Our target is the IS66 family transposase OrfD from Oleiphilus messinensis: MADKKAYQEWKTKAEQVRQISSDKKLARWQKAHLAGKALMGIDLNGLQSKHRRKFLNTISQINRILANYQLDSFDDYQKISEDELSEIIRLLKALTPP

Our starting nanobody, numbered sequentially along its chain, is this: QVQLVESGGGLVQAGGSLRLSCAASGFSSEGGNFAWYRQAPGKEREWVAAIYADGGSTKYADSVKGRFTISRDNAKNTVYLQMNSLKPEDTAVYYCYVLYLLGYWGQGTQVTVSA

Structure prediction before any mutation:
């Protein structure tokens, strides 16, 4: 059953993603990495099935891009092309609660 | 905050079995693409098996196909590697790896297979 706490956390993290994405001090690879990290702790079991599925579908799209790279450390996001970084950021920004 | 902790390694005779566990915390592991890697002394780390978030499809290195089975229990945030018909060549440190917006490694568990 849906958990109000999980949706509140998602809302808070989505705002962090928006702020990270707009931070002019960050390189694009830093934006993608930090925005992804911000979303990482959300308890998917606290979401309704349809919202959990949407979240997981978006993560899967990002992971398909990331699977083309060997990402062993935070700095390895620098290996990702600028076009793919932009797509990852777009997907992360679109990952908002209902 | 993401943490992967492997367990279940040990000493076993050839032909024996072991089950490795990888307990994940700090994220919802259901969305993760998990893999097991292994590294024998003096050799490079090599991929062993993978299990994907997309309904749990699996892939195996040729050297372990038919002997090892990777599985996941999303309720427990845990991934397993069932290793049967073990050979001395399987001796290695086994590492859990997850891709979930970044790649994360566990610290490894030793598996030693004696003749």
């Amino acid at each position: 059953m849906a958990d109000k706490k999980a949706y509140q956390e998602w809302k808070t993290k989505a705002e962090q993603v928006r702020q990270i994405s707009s931070d002019k001090k960050l390189a694009r690879w830093q934006k993608a990495h930090l925005a992804g990290k911000a979303l990482m702790g959300i308890d998917l079991n606290g979401l309704q099935s349809k919202h959990r599925r949407k979240f997981l579908n978006t993560i899967s799209q990002i992971n398909r891009i990331l699977a083309n790279y060997q990402l062993d450390s935070f700095d390895d996001y620098q290996k990702i092309s600028e076009d793919e970084l932009s797509e990852i950021i777009r997907l992360l920004k679109a990952l908002t609660p209902p | 905050q993401v943490q992967l902790v492997e367990s279940g390694g040990g000493l076993v005779q050839a032909g024996g079995s072991l089950r490795l566990s990888c307990a994940a915390s700090g994220f919802s592991s259901e969305g993760g693409n998990f893999a097991w890697y292994r590294q024998a002394p003096g050799k490079e780390r090599e991929w062993v098996a993978a299990i994907y978030a997309d309904g749990g499809s699996t892939k195996y290195a040729d050297s372990v196909k038919g002997r090892f089975t990777i599985s996941r229990d999303n309720a427990k945030n845990t991934v397993y590697l069932q290793m049967n018909s073990l050979k001395p060549e399987d001796t290695a440190v086994y590492y859990c790896y997850v891709l979930y917006l970044l790649g994360y490694w566990g610290q490894g568990t030793q598996v030693t297979v004696s003749a």

Every structure and every shift in binding here comes from computation, with nothing measured.

The first mutant makes two changes to the nanobody, F27D in CDR1 and L101R in CDR3. The starting design has no reliable placement on the target, so we cannot say what Phe27 or Leu101 touches. Predicted binding is weaker. Trading two hydrophobic side chains for charges may be costly, though we cannot divide the blame.

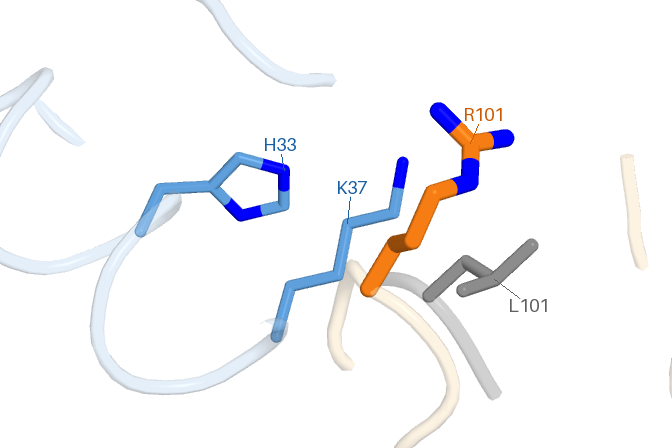
L101R near target His33 and Lys37, with the old binder laid onto the new pose, the old side chain gray, the new one orange and target residues blue. Each close-up shows one of several predicted models, with close polar atoms joined by dashes; only those that persist from model to model count as bonds in the text.

Next, L101A alone trims that leucine to a methyl group. The mutant ranks lower. Its position is also uncertain, but the result suggests that the leucine's nonpolar bulk is useful.

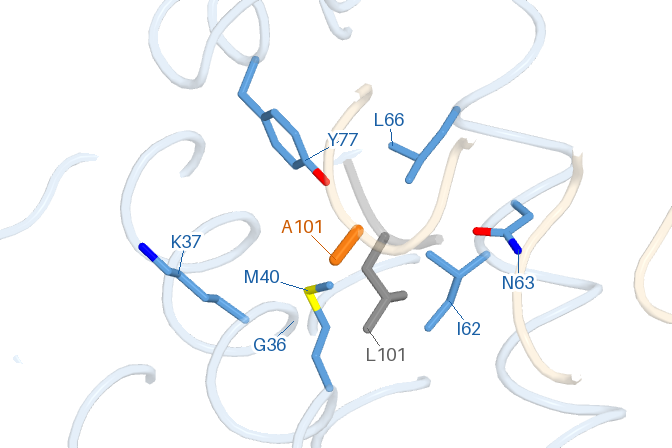
L101A among target residues including Met40, Ile62, Asn63 and Tyr77.

S28K replaces a small polar CDR1 residue with a long, positively charged one. This is predicted to weaken binding, and we have no trustworthy contacts to tell us why.

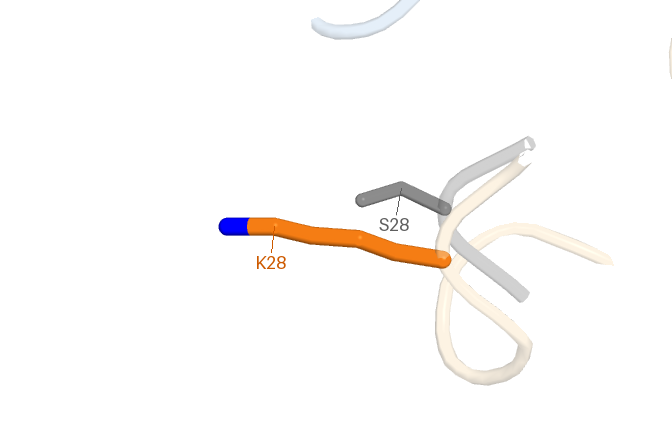
S28K, with the old binder laid onto the new pose and no target residue close enough to draw.

G26A adds a methyl group to a flexible CDR1 glycine. Predicted binding is about the same, still without a settled pose, so we keep the glycine.

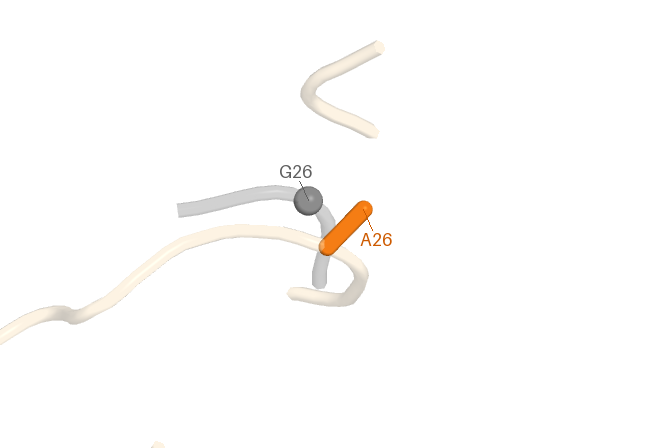
G26A, with the old binder overlaid on the new pose and no target residue nearby.

Over in CDR3, we pair L99Q with Y100E. This mutant is expected to be a weaker binder. Contacts remain unknown, but an amide and an acid may offer too little nonpolar surface.

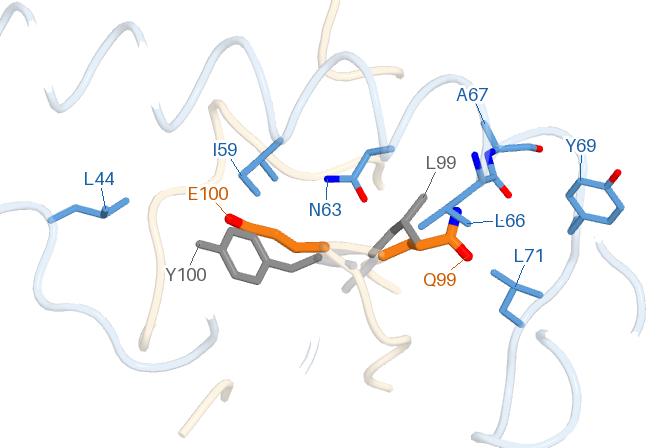
L99Q and Y100E with target residues including Ile59, Asn63, Leu66 and Ala67.

G26V and E30Y together make CDR1 more hydrophobic. The ranking hardly moves, and no dependable pose emerges, so neither change is kept.

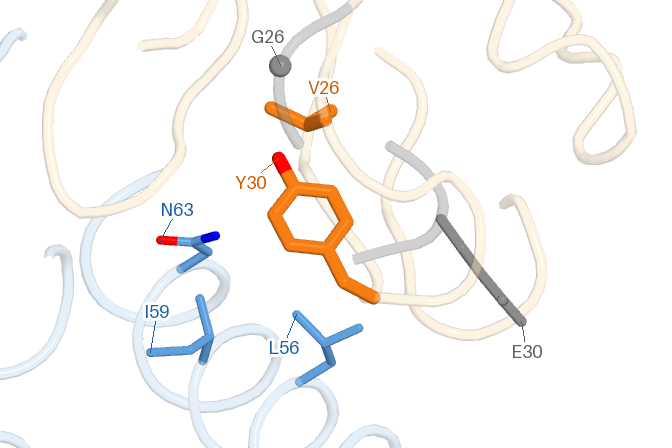
E30Y and G26V near target Leu56, Ile59 and Asn63, with the old binder laid onto the new pose.

Now take Y100E with L101V, an acid for the aromatic ring and a shorter branch for the leucine. Predicted binding weakens. We cannot place this mutant either, but the result fits a preference for large hydrophobic side chains here.

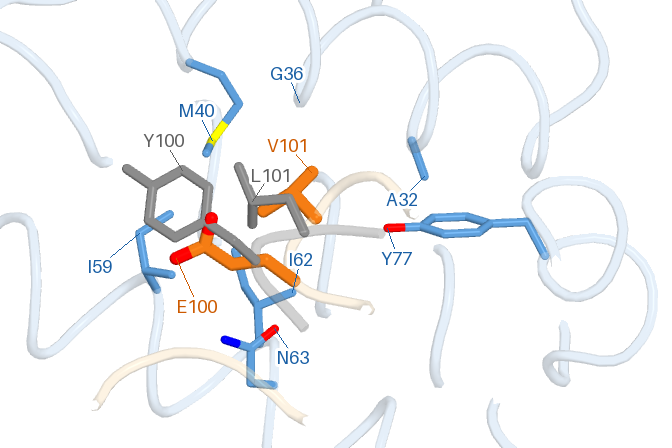
L101V and Y100E with target residues including Met40, Ile59 and Ile62.

S28K returns, accompanied by G103L in CDR3. The pair ranks lower, with contacts unresolved. Since the lysine is unfavorable by itself, we learn little about the leucine.

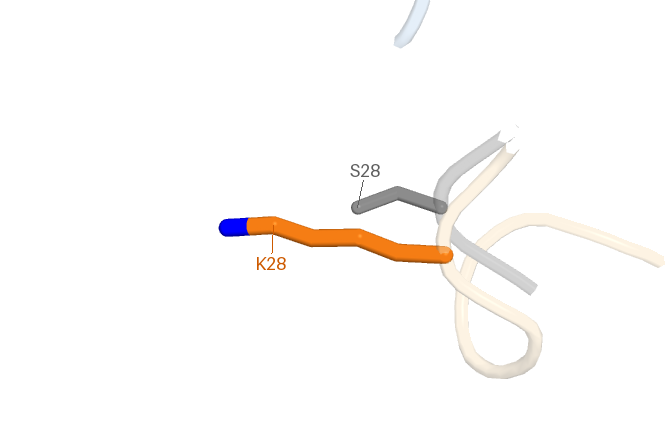
S28K, with the old binder overlaid on the new pose and no target residue within drawing range.

E30Q and Y97F remove a charge from CDR1 and a hydroxyl from CDR3. Together they are predicted to weaken binding. Either polar group might matter, but there is no credible pose to consult.

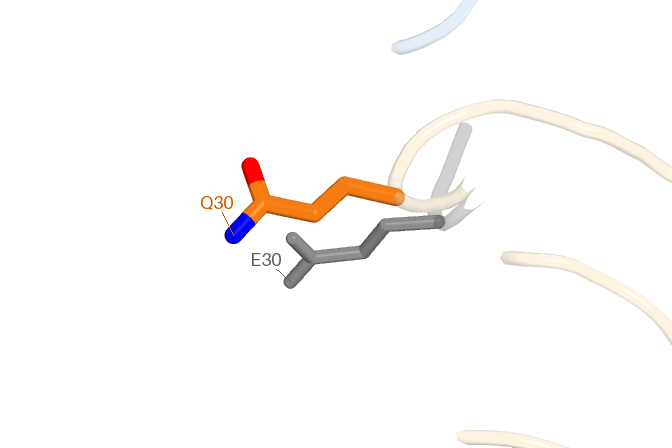
E30Q, with the old binder laid onto the new pose and no target residue nearby.

Still on the starting design, L102G removes a CDR3 side chain whose partners are unknown. The modelled interface improves greatly, and this becomes the working design. We now have a credible pose, in which Gly102 just grazes target Leu66 and Tyr77. With so little contact of its own, glycine probably helps by removing an obstruction or letting the loop bend to seat its neighbors.

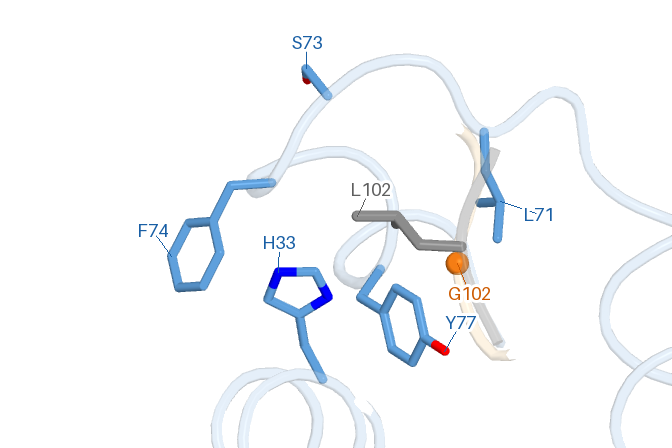
L102G with target His33, Leu71, Ser73, Phe74 and Tyr77.

From there we make L101Y and G103M. Leu101 nestles against target Gly36, Met40, Ile59 and Ile62, and its backbone hydrogen-bonds to Asn63 and Tyr77. The nanobody's Gly103 brushes target Leu71 and Asp72. Predicted binding is far weaker, and the pose becomes unreliable. Tyrosine may overfill the leucine's site, although the methionine could also be responsible.

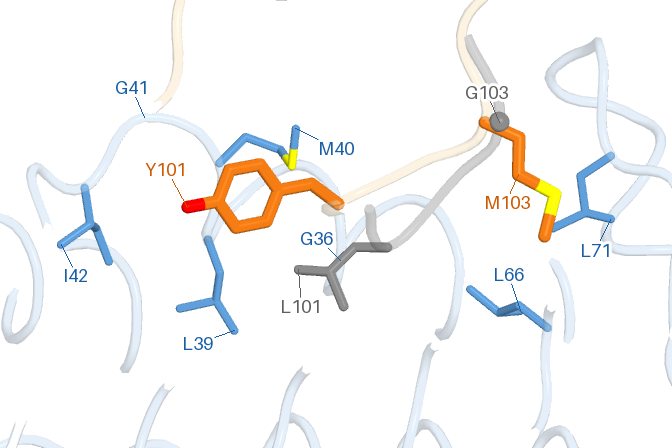
L101Y and G103M, laid onto the earlier design's pose, near target residues including Gly36, Met40 and Leu71.

G31Y puts a large ring on a CDR1 glycine whose backbone hydrogen-bonds to target Asn63. The mutant ranks far lower and can no longer be placed with confidence. Perhaps the loop, with its present neighbors, cannot accommodate the ring.

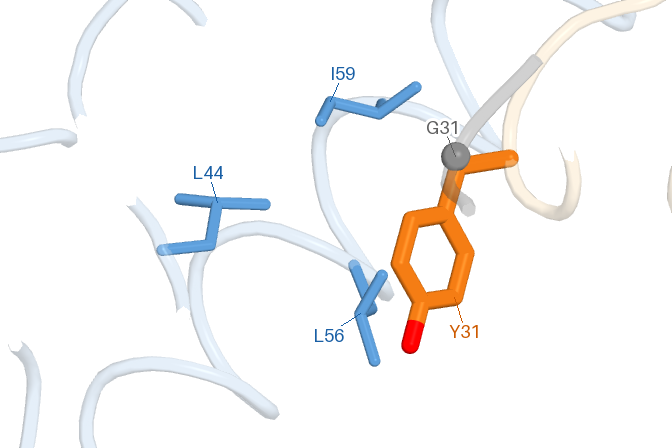
G31Y with target Leu44, Leu56 and Ile59.

G31A and G103P replace two glycines, the one bonded to target Asn63 and the one skimming target Leu71 and Asp72. The modelled interface improves, and both changes enter the working design. Ala31 keeps the backbone bond, while Pro103 lies against target Leu71, Asp72, Ser73 and Phe74. The nanobody's Gly102 gains a backbone hydrogen bond to target Tyr77, though its Leu99, Tyr104 and Trp105 lose packing against target Asn63, Met40 and Asp72, respectively. Proline plausibly adds surface and stiffens CDR3, but neither change is tested alone.

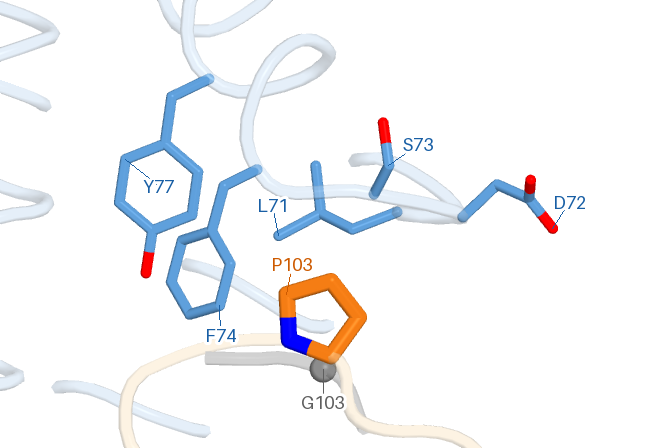
G103P with target Leu71, Asp72, Ser73, Phe74 and Tyr77.

Next come S28K and A31L. Ser28 rests on target Leu44, and Ala31 holds the bond to target Asn63. This mutant is expected to be a much weaker binder, and its pose is uncertain. A charge beside the target's leucine could be part of the trouble.

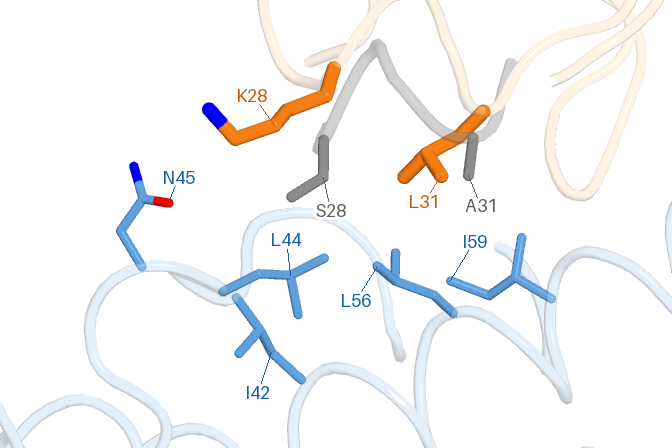
A31L and S28K with target residues including Leu44, Leu56 and Ile59.

What about A31L alone, again enlarging the residue bonded to target Asn63? Predicted binding is weaker, though less severely, suggesting that the lysine adds harm of its own. Leu31 keeps the bond and reaches target Leu56 and Ile59. However, the nanobody's Ser28 leaves target Leu44, and its Glu30 loses both a salt bridge to target Arg52 and contact with target Leu56. The new packing may not repay this rearrangement.

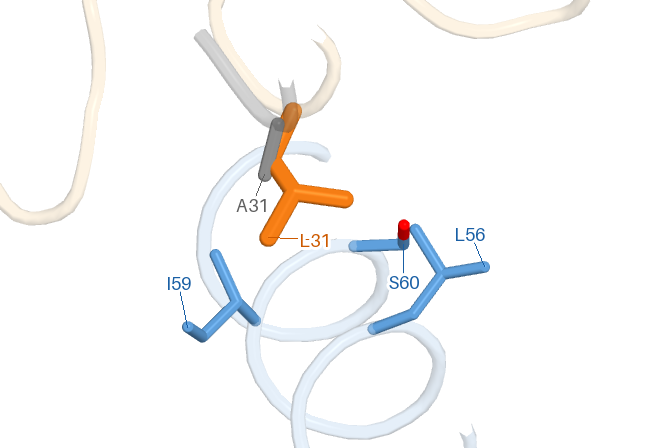
A31L with target Leu56, Ile59 and Ser60.

Back in CDR3, we combine Y97F and L99F. Tyr97 hydrogen-bonds to the backbone of target Leu71, and Leu99 sits against target Leu66 and Ala67. The modelled interface deteriorates sharply, leaving no reliable pose. Phenylalanine lacks the hydroxyl for that bond at 97 and may be too bulky at 99, so either change could be at fault.

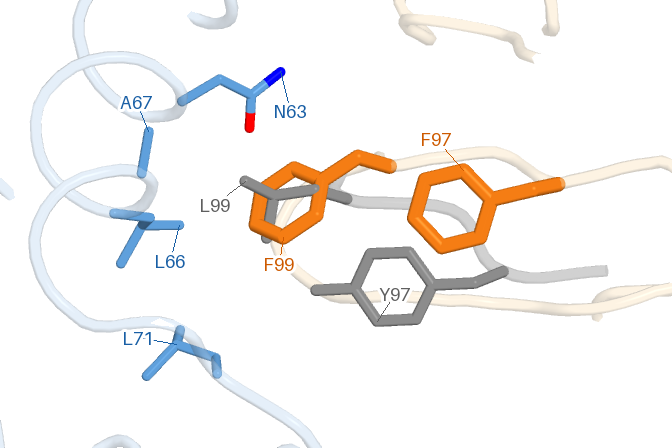
L99F and Y97F with target Asn63, Leu66, Ala67 and Leu71.

S28P and A31Y alter the serine touching target Leu44 and the alanine bonded to target Asn63. Predicted binding is much stronger, and we carry both forward. Pro28 retains the contact with Leu44, while Tyr31 keeps the backbone bond and leans on target Leu56. The nanobody's Phe27 loses target Met40, and its Glu30 again loses target Arg52 and Leu56, so those contacts appear dispensable. Remember that tyrosine at 31 ranks far lower without Pro28 and Pro103. One or both prolines may shape the loops so that the ring fits, though the contacts alone do not explain so large a gain.

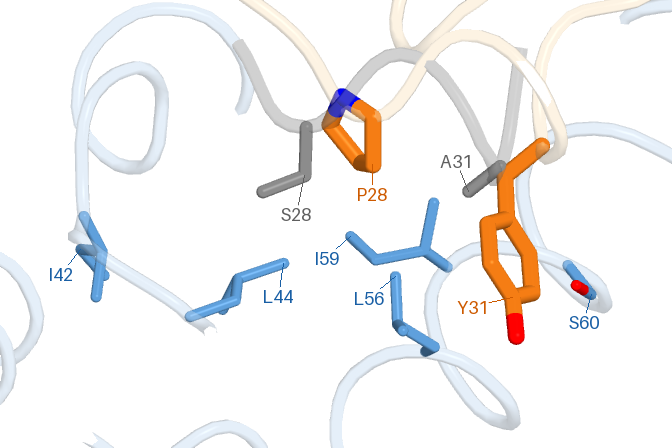
A31Y and S28P with target residues including Leu44, Leu56 and Ile59.

That makes this our best design overall, ranking far above the start and differing from it by S28P, G31Y, L102G and G103P: QVQLVESGGGLVQAGGSLRLSCAASGFPSEYGNFAWYRQAPGKEREWVAAIYADGGSTKYADSVKGRFTISRDNAKNTVYLQMNSLKPEDTAVYYCYVLYLGPYWGQGTQVTVSA

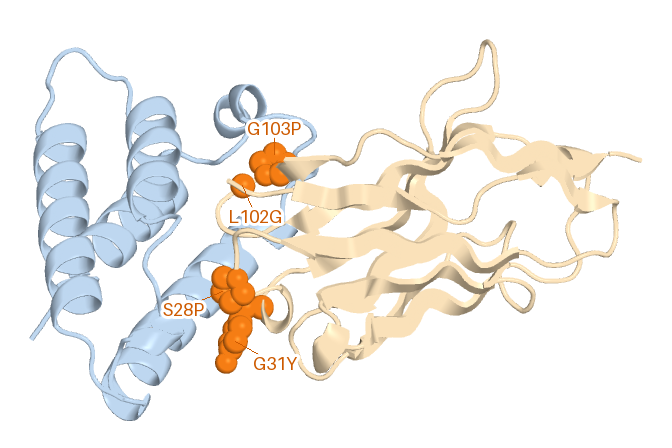
The final complex, with the target pale blue, the nanobody pale orange and side chains that differ from the start as orange spheres.

So what does this target want? The predictions favor a hydrophobic CDR3 laid across its helices. That means leucine at 99 against target Leu66 and Ala67, tyrosine at 100 against target Met40 and Ile59, and leucine at 101 against those two and Ile62. They then favor glycine at 102 and, in the combination tried, proline at 103 along the target's Leu71 to Phe74 stretch, where the nanobody's Tyr104 and Trp105 add aromatic packing.

The modelled hydrogen bonds rely on backbone atoms. The nanobody's main chain meets target Asn63 at 31 and 101 and target Tyr77 at 102, while its Tyr97 and Trp105 reach the target's main chain at Leu71 and Asp72. In CDR1, proline at 28 and tyrosine at 31 are favored as a pair, covering target Leu44 and Leu56.

The predictions argue against lysine at 28, leucine at 102 and shrinking Leu101. Combinations that put polar or charged residues at 99 to 101, enlarge those leucines or remove the Tyr97 hydroxyl also rank lower. And bulk at 31 has to be judged together with the loops around it.